Interviewer: A phenylalanine sits in a loop of this site, beside a pair of threonines. It belongs to a DUF2190 family protein, and the binder is a nanobody, numbered sequentially along its chain.

The target: MSDSNTIVSMIAGGAITEFALVKINGAGKVEVATLATADSTFGVAQRAASAGEAVDVVIHGVTRVISGAALTLATTPILAVTTAGKVQACQVADTTFFPVARALPNVNQLTTADGDQMKVFFFGPVSRAS

The starting nanobody: QVQLQESGGGLVQAGGSLRLSCAASGNTSSISYMGWYRQAPGKEREFVAAIDRDGTPDYADSVKGRFTISRDNAKNTVYLQMNSLKPEDTAVYYCASSNPAYWGQGTQVTVSS

Modelled complex:
Amino acid sequence: MSDSNTIVSMIAGGAITEFALVKINGAGKVEVATLATADSTFGVAQRAASAGEAVDVVIHGVTRVISGAALTLATTPILAVTTAGKVQACQVADTTFFPVARALPNVNQLTTADGDQMKVFFFGPVSRAS
Amino acid sequence: QVQLQESGGGLVQAGGSLRLSCAASGNTSSISYMGWYRQAPGKEREFVAAIDRDGTPDYADSVKGRFTISRDNAKNTVYLQMNSLKPEDTAVYYCASSNPAYWGQGTQVTVSS
């Protein structure tokens, strides 16, 4: 068994898109993560779910996410959450954004468009303490 | 290449209101969201509000219920209506677009007690 993935089962607190980044809400359920909760992104949902359904969430390891941008993956090694549980480039020198994942580009995918699935190593969130 | 221009900042008394605007120009088809961050002296820049291409807004907890973000897609402009302003809201407010990341020059908002 590989130690590269840690998966937990959670209850959806609202509609979840497949491979969305998720946060934990006040009732202990998962919801799609947003820019407002970038520092507390919990993991990546492994399927679409409606409120009340069980959903597996990768909290550490290799998974897919949805790109919220046109990215050039060779020059975009670190990702942060953006709108609708998607990812964006994480500006390394800018403490405004919180790293959550490392891009895993391959010969079959060197770029993305907004809405594309992409392979990553999820490790987030990382503290930006000064 | 995208340019962002903020307007609407100024001095206001506590409890007052201001409306910020941010107009985007250039190759705006690449913008996935537009939003606002702010930076007070001696503090790090912090998220305020954003609105995505579909019109779904997001707010920092500290401004929920007081600030409203909206978007005019025909004008490539976002607005931030700031009500019930507090001295703690004093900051330079930056319009931002991520993916690719663009920042405006900033507009000063000062809330006097």

How do they meet?

Designer: That phenylalanine, the target's F97, lies against the binder's W103. Elsewhere, the binder's Y33, F47, D52 and D58 cover a patch formed by the target's T34, L35, A36 and T83. All structures and binding effects here are computed, not measured, and may be mistaken.

Interviewer: Should the binder mutant D52Y+S98H be considered a gain in binding?

Designer: No, it is predicted to lose heavily. D52 in CDR2 rests on the target's T83, while S98 in CDR3 grazes its Q88. Both replacements are bulkier and may crowd the interface, but the mutant has no reliable pose, and neither change can be singled out.

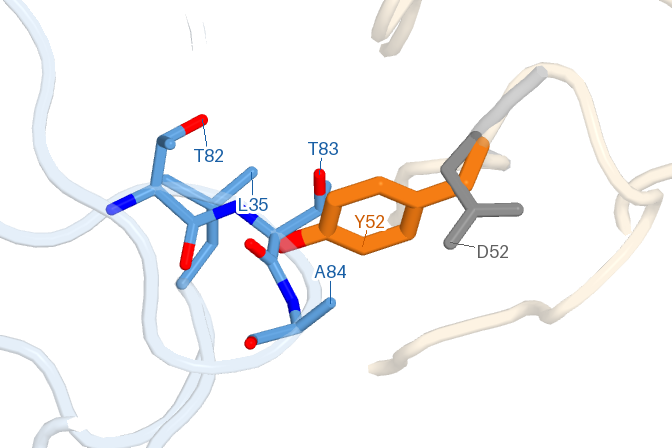
D52Y laid onto the earlier pose near target L35, T82, T83 and A84, with the old side chain gray, the new one orange and target residues blue. Only one of the repeated predictions is pictured each time, with dashes for its possible hydrogen bonds; the text goes by what most predictions agree on, which may be fewer bonds.

Interviewer: How does A50Y+Y59I fare against the incumbent, our best design so far?

Designer: Far worse, in the prediction. These CDR2 residues only brush the target, A50 at L35 and Y59 at A36. A tyrosine may not fit where alanine sits, though with paired changes and no dependable pose, that is conjecture.

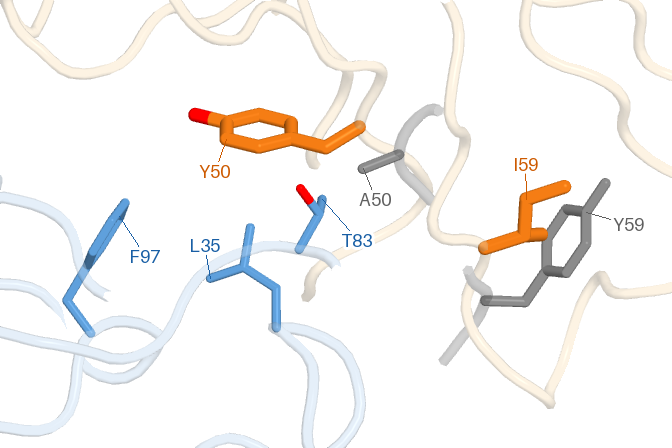
A50Y+Y59I with target L35, T83 and F97.

Interviewer: Is N99A a stronger or weaker binder?

Designer: Neither, it is predicted to be about on par. N99 in CDR3 lies against the target's A69 and Q88 and hydrogen-bonds to the backbone of A89. Alanine instead touches target F97 and bonds to Q88 through its own backbone. The binder's P100 and W103 gain packing, but its R45 loses a salt bridge to target D94. The exchanges seem to cancel, and the starting design stays.

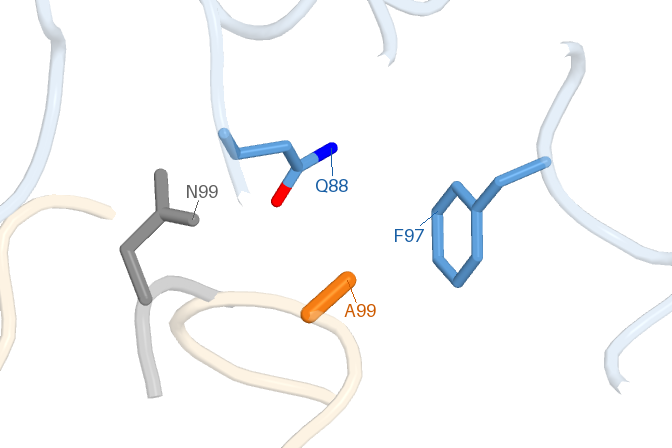
N99A with target Q88 and F97, the old binder laid onto the new pose.

Interviewer: Is A101R predicted to strengthen or weaken binding?

Designer: To strengthen it, so this becomes the incumbent. A101 in CDR3 hardly reaches the target's Q91. Arginine bonds to Q91 through its backbone, hydrogen-bonds to T96 and packs against F97. Its long chain and polar tip plausibly suit this mixed aromatic and polar loop. The gain comes although binder W103 shifts from F97 to T96, the R45 salt bridge goes, and binder K64 approaches the like-charged target K23.

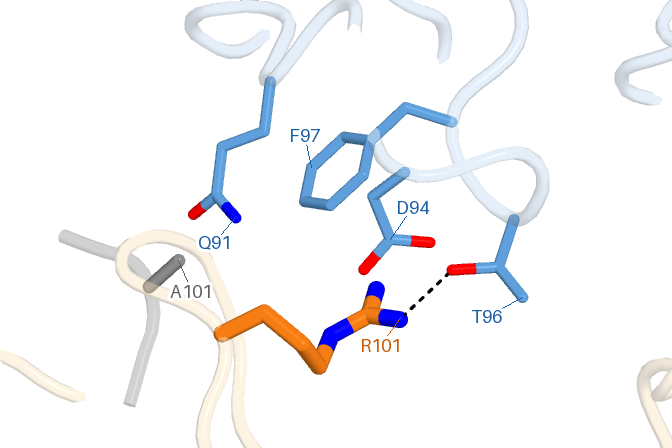
A101R with target Q91, D94, T96 and F97.

Interviewer: What is your best estimate for Y33R?

Designer: It weakens binding greatly, by this estimate. Y33 in CDR1 lies across the target's L35 and T83, and with arginine no convincing pose emerges. A flexible, charged side chain probably cannot replace a flat ring on that greasy surface.

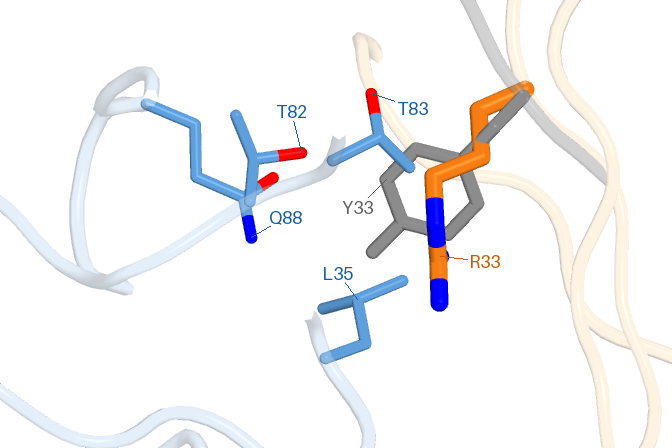
Y33R laid onto the earlier pose near target L35, T82, T83 and Q88.

Interviewer: Does Y59G+R101K count as a gain?

Designer: No, the predicted loss is large. Glycine still skims the target's A36. Lysine keeps the packing on F97 but lacks arginine's bonds to Q91 and T96, and the binder's D52 comes off target T83. Either change could contribute.

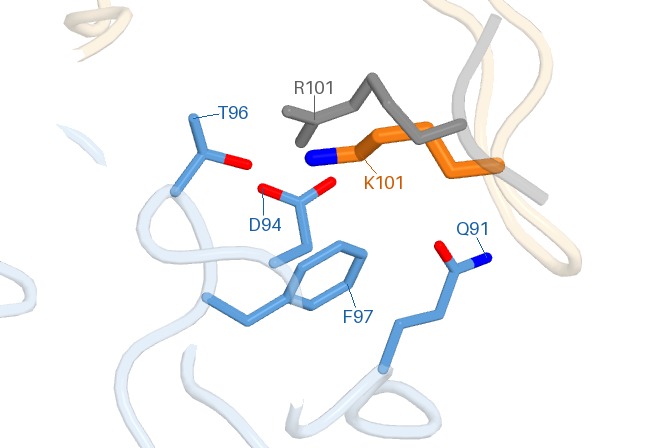
R101K with target Q91, D94, T96 and F97.

Interviewer: How does Y59L compare with the incumbent?

Designer: It is predicted to fare about equally. Leucine, like tyrosine, only skirts the target's A36, and the neighboring binder D58 adds packing on target L35. The ring seems dispensable, but the incumbent stays.

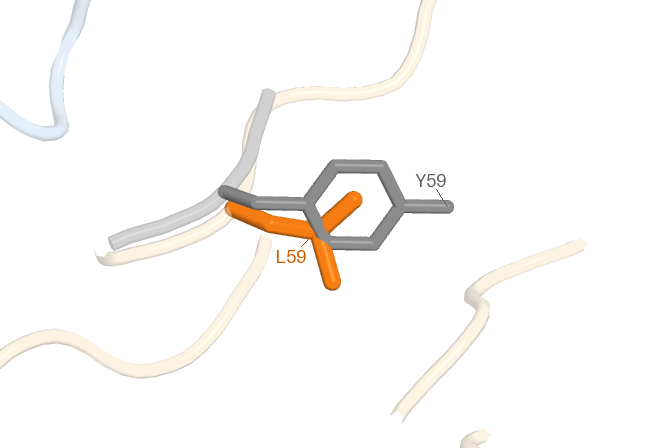
Y59L, with no target residue close enough to be drawn.

Interviewer: Is Y33S+D52N stronger or weaker?

Designer: Weaker, as modelled. Serine loses tyrosine's packing on the target's L35 and scarcely reaches T83. Asparagine only brushes T83 and A84, where aspartate sits against T83. Thinner coverage of this patch likely explains the loss, though I cannot divide it between the changes.

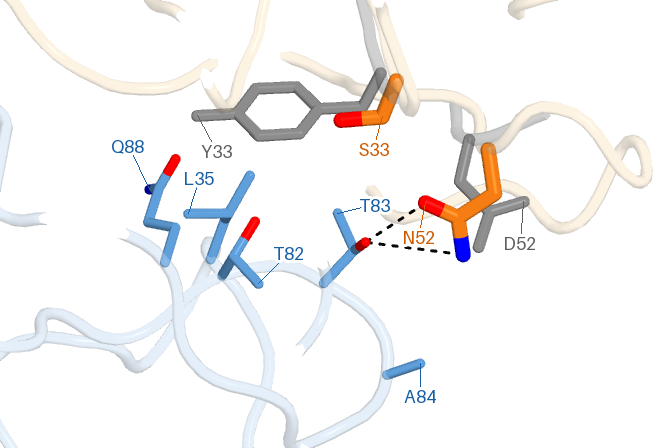
Y33S+D52N with target L35, T82, T83, A84 and Q88.

Interviewer: Is R101K alone expected to strengthen or weaken binding?

Designer: To weaken it. Here lysine keeps arginine's contacts with the target's Q91, T96 and F97, so they don't explain the drop. Arginine's broad, flat tip may fit better, suggesting that positive charge is not enough. The loss is milder than with Y59G included, so the glycine apparently has its own cost, perhaps through backbone flexibility.

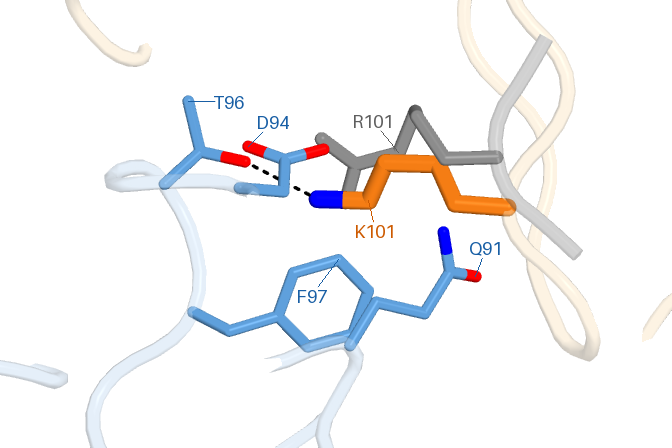
R101K with target Q91, D94, T96 and F97.

Interviewer: Would you estimate that Y59A strengthens, weakens or preserves binding?

Designer: Preserves it, by this estimate. Alanine has the same faint contact with the target's A36, and binder N99 picks up a backbone bond to target Q88. A large side chain looks unnecessary at 59. The incumbent is unchanged.

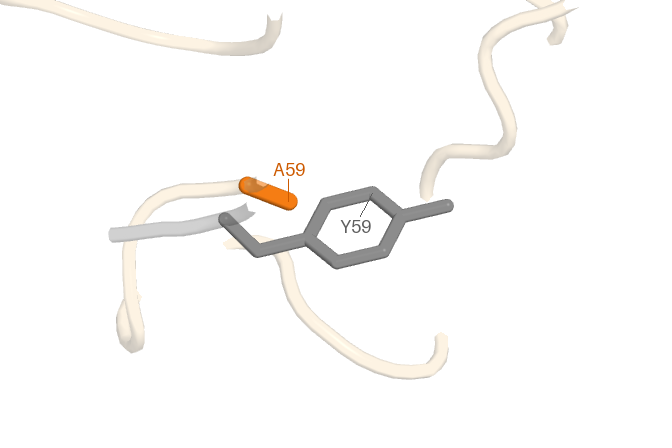
Y59A, with no target residue near enough to show.

Interviewer: Should D58L be considered a gain?

Designer: No, it loses a great deal of predicted binding. D58 in CDR2 packs against and hydrogen-bonds to the target's T34, and also bonds to the backbone of L35 and A36. Leucine cannot make such bonds, which may be why no trustworthy pose remains.

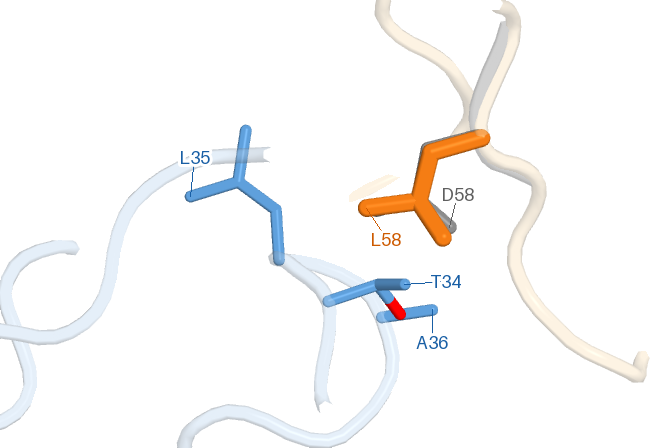
D58L laid onto the earlier pose near target T34, L35 and A36.

Interviewer: And how does D58N fare?

Designer: Far worse in the prediction, again without a settled pose. Asparagine is about aspartate's size, but drops the charge and swaps an acceptor oxygen for a donor group. I infer that the backbone NH groups of the target's L35 and A36 favor a carboxylate.

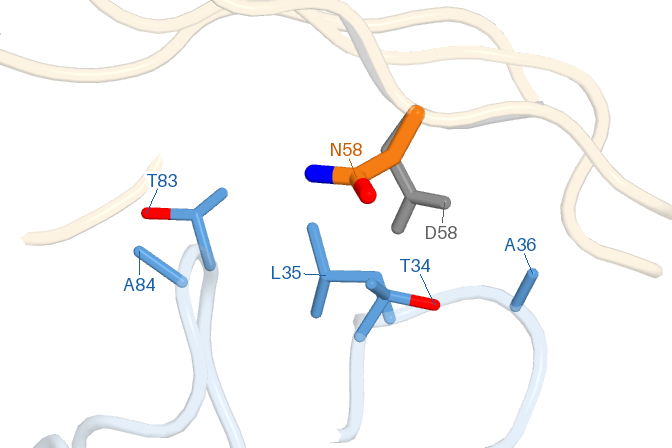
D58N laid onto the earlier pose near target T34, L35, A36, T83 and A84.

Interviewer: Is Y59R a stronger or weaker binder than the incumbent?

Designer: Neither, the two are predicted to be level. Arginine also just grazes the target's A36, so its charge seems to matter little. Binder N99 gains contact with target Q88 and A89, without enough benefit to displace the incumbent.

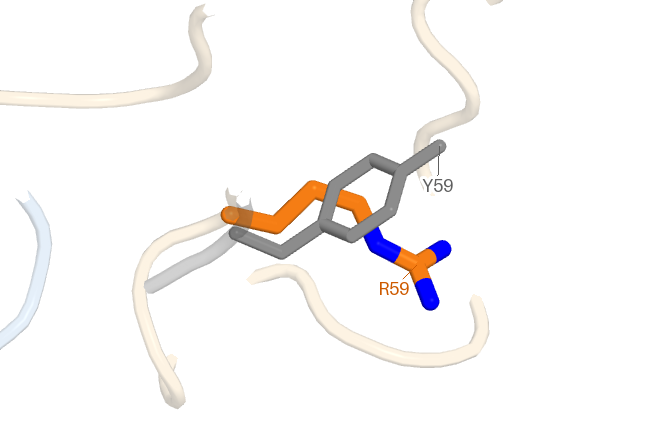
Y59R, with no target residue close enough to appear.

Interviewer: Is N99D predicted to strengthen or weaken binding?

Designer: Neither, predicted binding stays about the same, and we keep asparagine. In the incumbent, N99 only lightly touches the target's Q88 and A89. Aspartate rests against A69 instead and finds no salt bridge, so the charge appears to buy nothing.

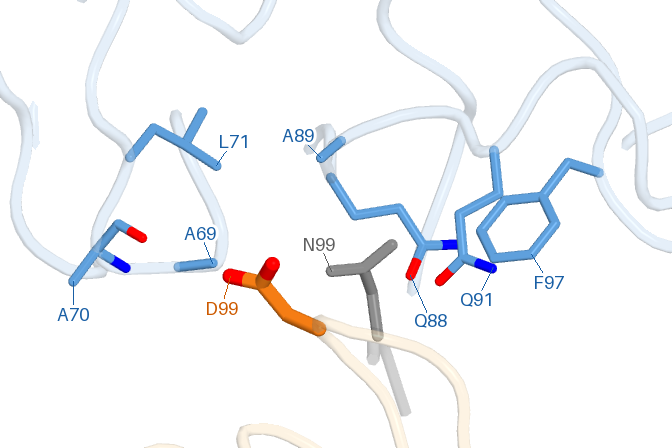
N99D with target A69, A70, L71, Q88, A89, Q91 and F97.

Interviewer: What is your estimate for N99A, now with R101 present?

Designer: It strengthens binding, by this estimate, and becomes the incumbent. Where asparagine makes glancing contact, alanine nestles against the target's Q88, A89 and F97 and bonds to Q88 through its backbone. Binder K64 also leaves target K23, though that happens in neutral and losing mutants too.

The same change is neutral in the starting design, where N99 has a hydrogen bond to give up and R45 a salt bridge. With R101 present, both are already gone, so alanine probably brings its close fit at less cost.

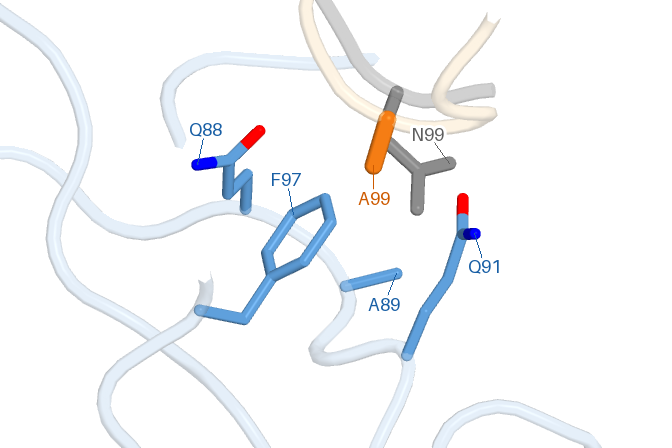
N99A with target Q88, A89, Q91 and F97.

Interviewer: Should S32T+P57L be considered a gain?

Designer: Yes, it gains predicted binding, and both changes carry forward. S32 in CDR1 barely meets the target's G68 and T82. Threonine hydrogen-bonds to the G68 backbone and packs on A69, a fitting use of a hydroxyl and a methyl group. Position 57 in CDR2 has no lasting target contact with either residue.

Binder D58 gains packing on target L35 but loses its bond to A36, and binder Y33 loses one to target Q88. Threonine offers the more visible explanation, yet replacing proline could alter CDR2, so the credit stays with the pair.

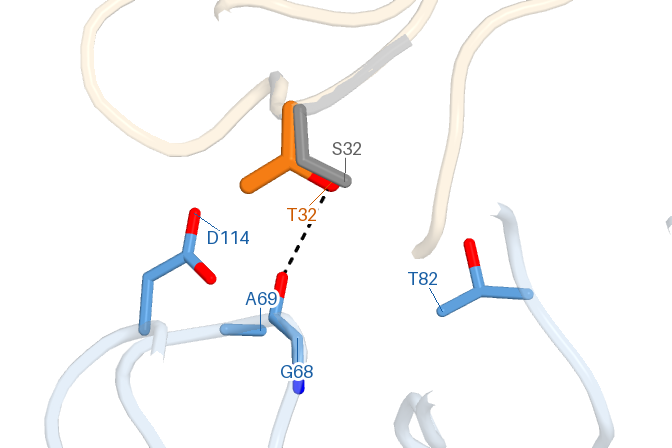
S32T with target G68, A69, T82 and D114.

Interviewer: How does D58S+Y59L fare against that incumbent?

Designer: It is predicted to fare far worse. Serine only brushes the target's T34 and L35, losing aspartate's packing and its bond to the L35 backbone. Leucine still grazes A36. Since Y59L alone is neutral in an earlier background, the short, uncharged serine is the likelier cause.

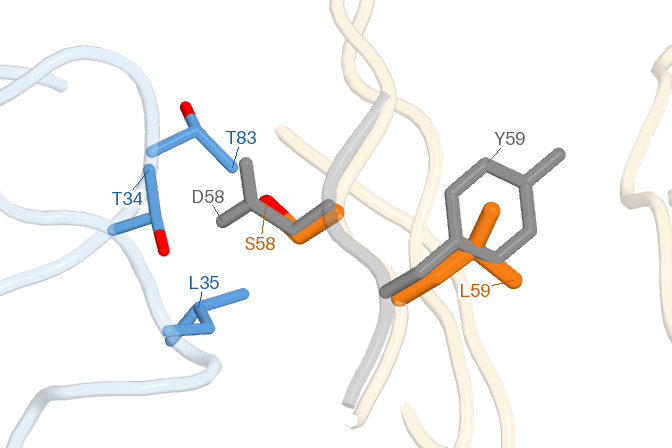
D58S+Y59L with target T34, L35 and T83.

Interviewer: Is T32S+R101P stronger or weaker?

Designer: Much weaker, as computed. Serine keeps the bond to the target's G68 but loses the packing on A69. Proline still touches F97, but the bonds to Q91 and T96 vanish, consistent with its lacking both a backbone NH and a polar side chain. Binder A99 also comes off F97. Gains elsewhere, including a salt bridge from binder R53 to target D114, do not compensate. How much each change costs is unresolved.

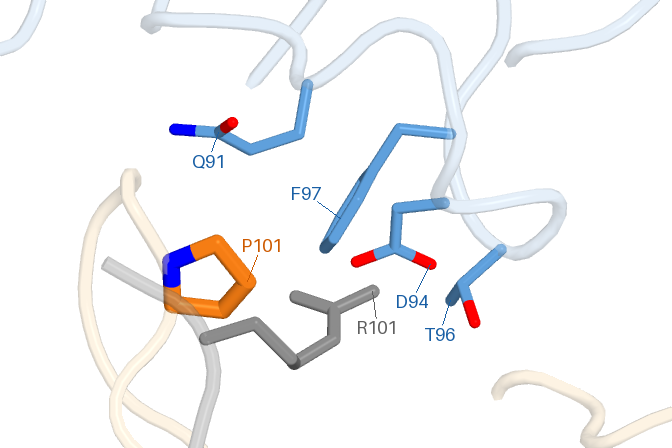
R101P with target Q91, D94, T96 and F97.

Interviewer: Which design comes out best overall?

Designer: The one carrying S32T+P57L+N99A+A101R. It is predicted to bind far better than the start, with a confidently modelled interface.

Its sequence: QVQLQESGGGLVQAGGSLRLSCAASGNTSSITYMGWYRQAPGKEREFVAAIDRDGTLDYADSVKGRFTISRDNAKNTVYLQMNSLKPEDTAVYYCASSAPRYWGQGTQVTVSS

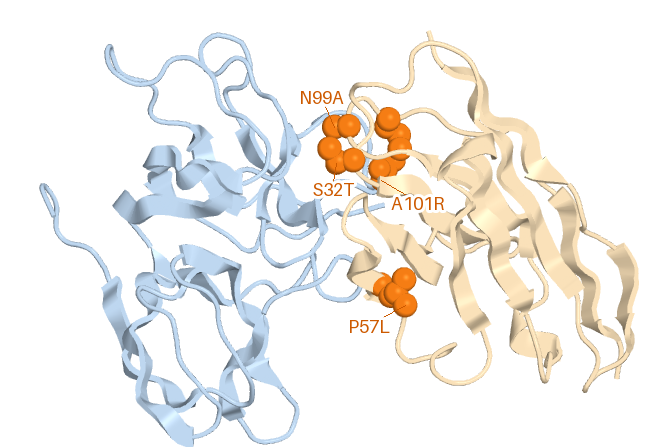
The whole final complex, target pale blue and binder pale orange, with side chains that differ from the start as orange spheres.

Interviewer: So what does this target want from a binder?

Designer: The predictions favor covering both ends of the site. At the target's T34, L35, A36 and T83 patch, they favor aspartate at binder position 58 for bonding to the backbone, and tyrosine at 33 for packing. The binder's F47 and D52 complete that coverage.

Around the target's F97, they favor arginine at binder position 101, reaching Q91 and T96, with a small alanine at 99 against Q88 and A89. The binder's framework helps here, with Y37, R45 and W103 on target T96, though those residues are never varied. Threonine at 32, facing target G68 and A69, is favored together with leucine at 57.

Position 59 accepts leucine, alanine or arginine, but glycine looks risky. The predictions argue against replacing D58, even with asparagine, against arginine at 33, and against lysine at 101. Proline at 101, serine at 33 and added bulk at 50, 52 or 98 are also suspect, although each appears only alongside another change.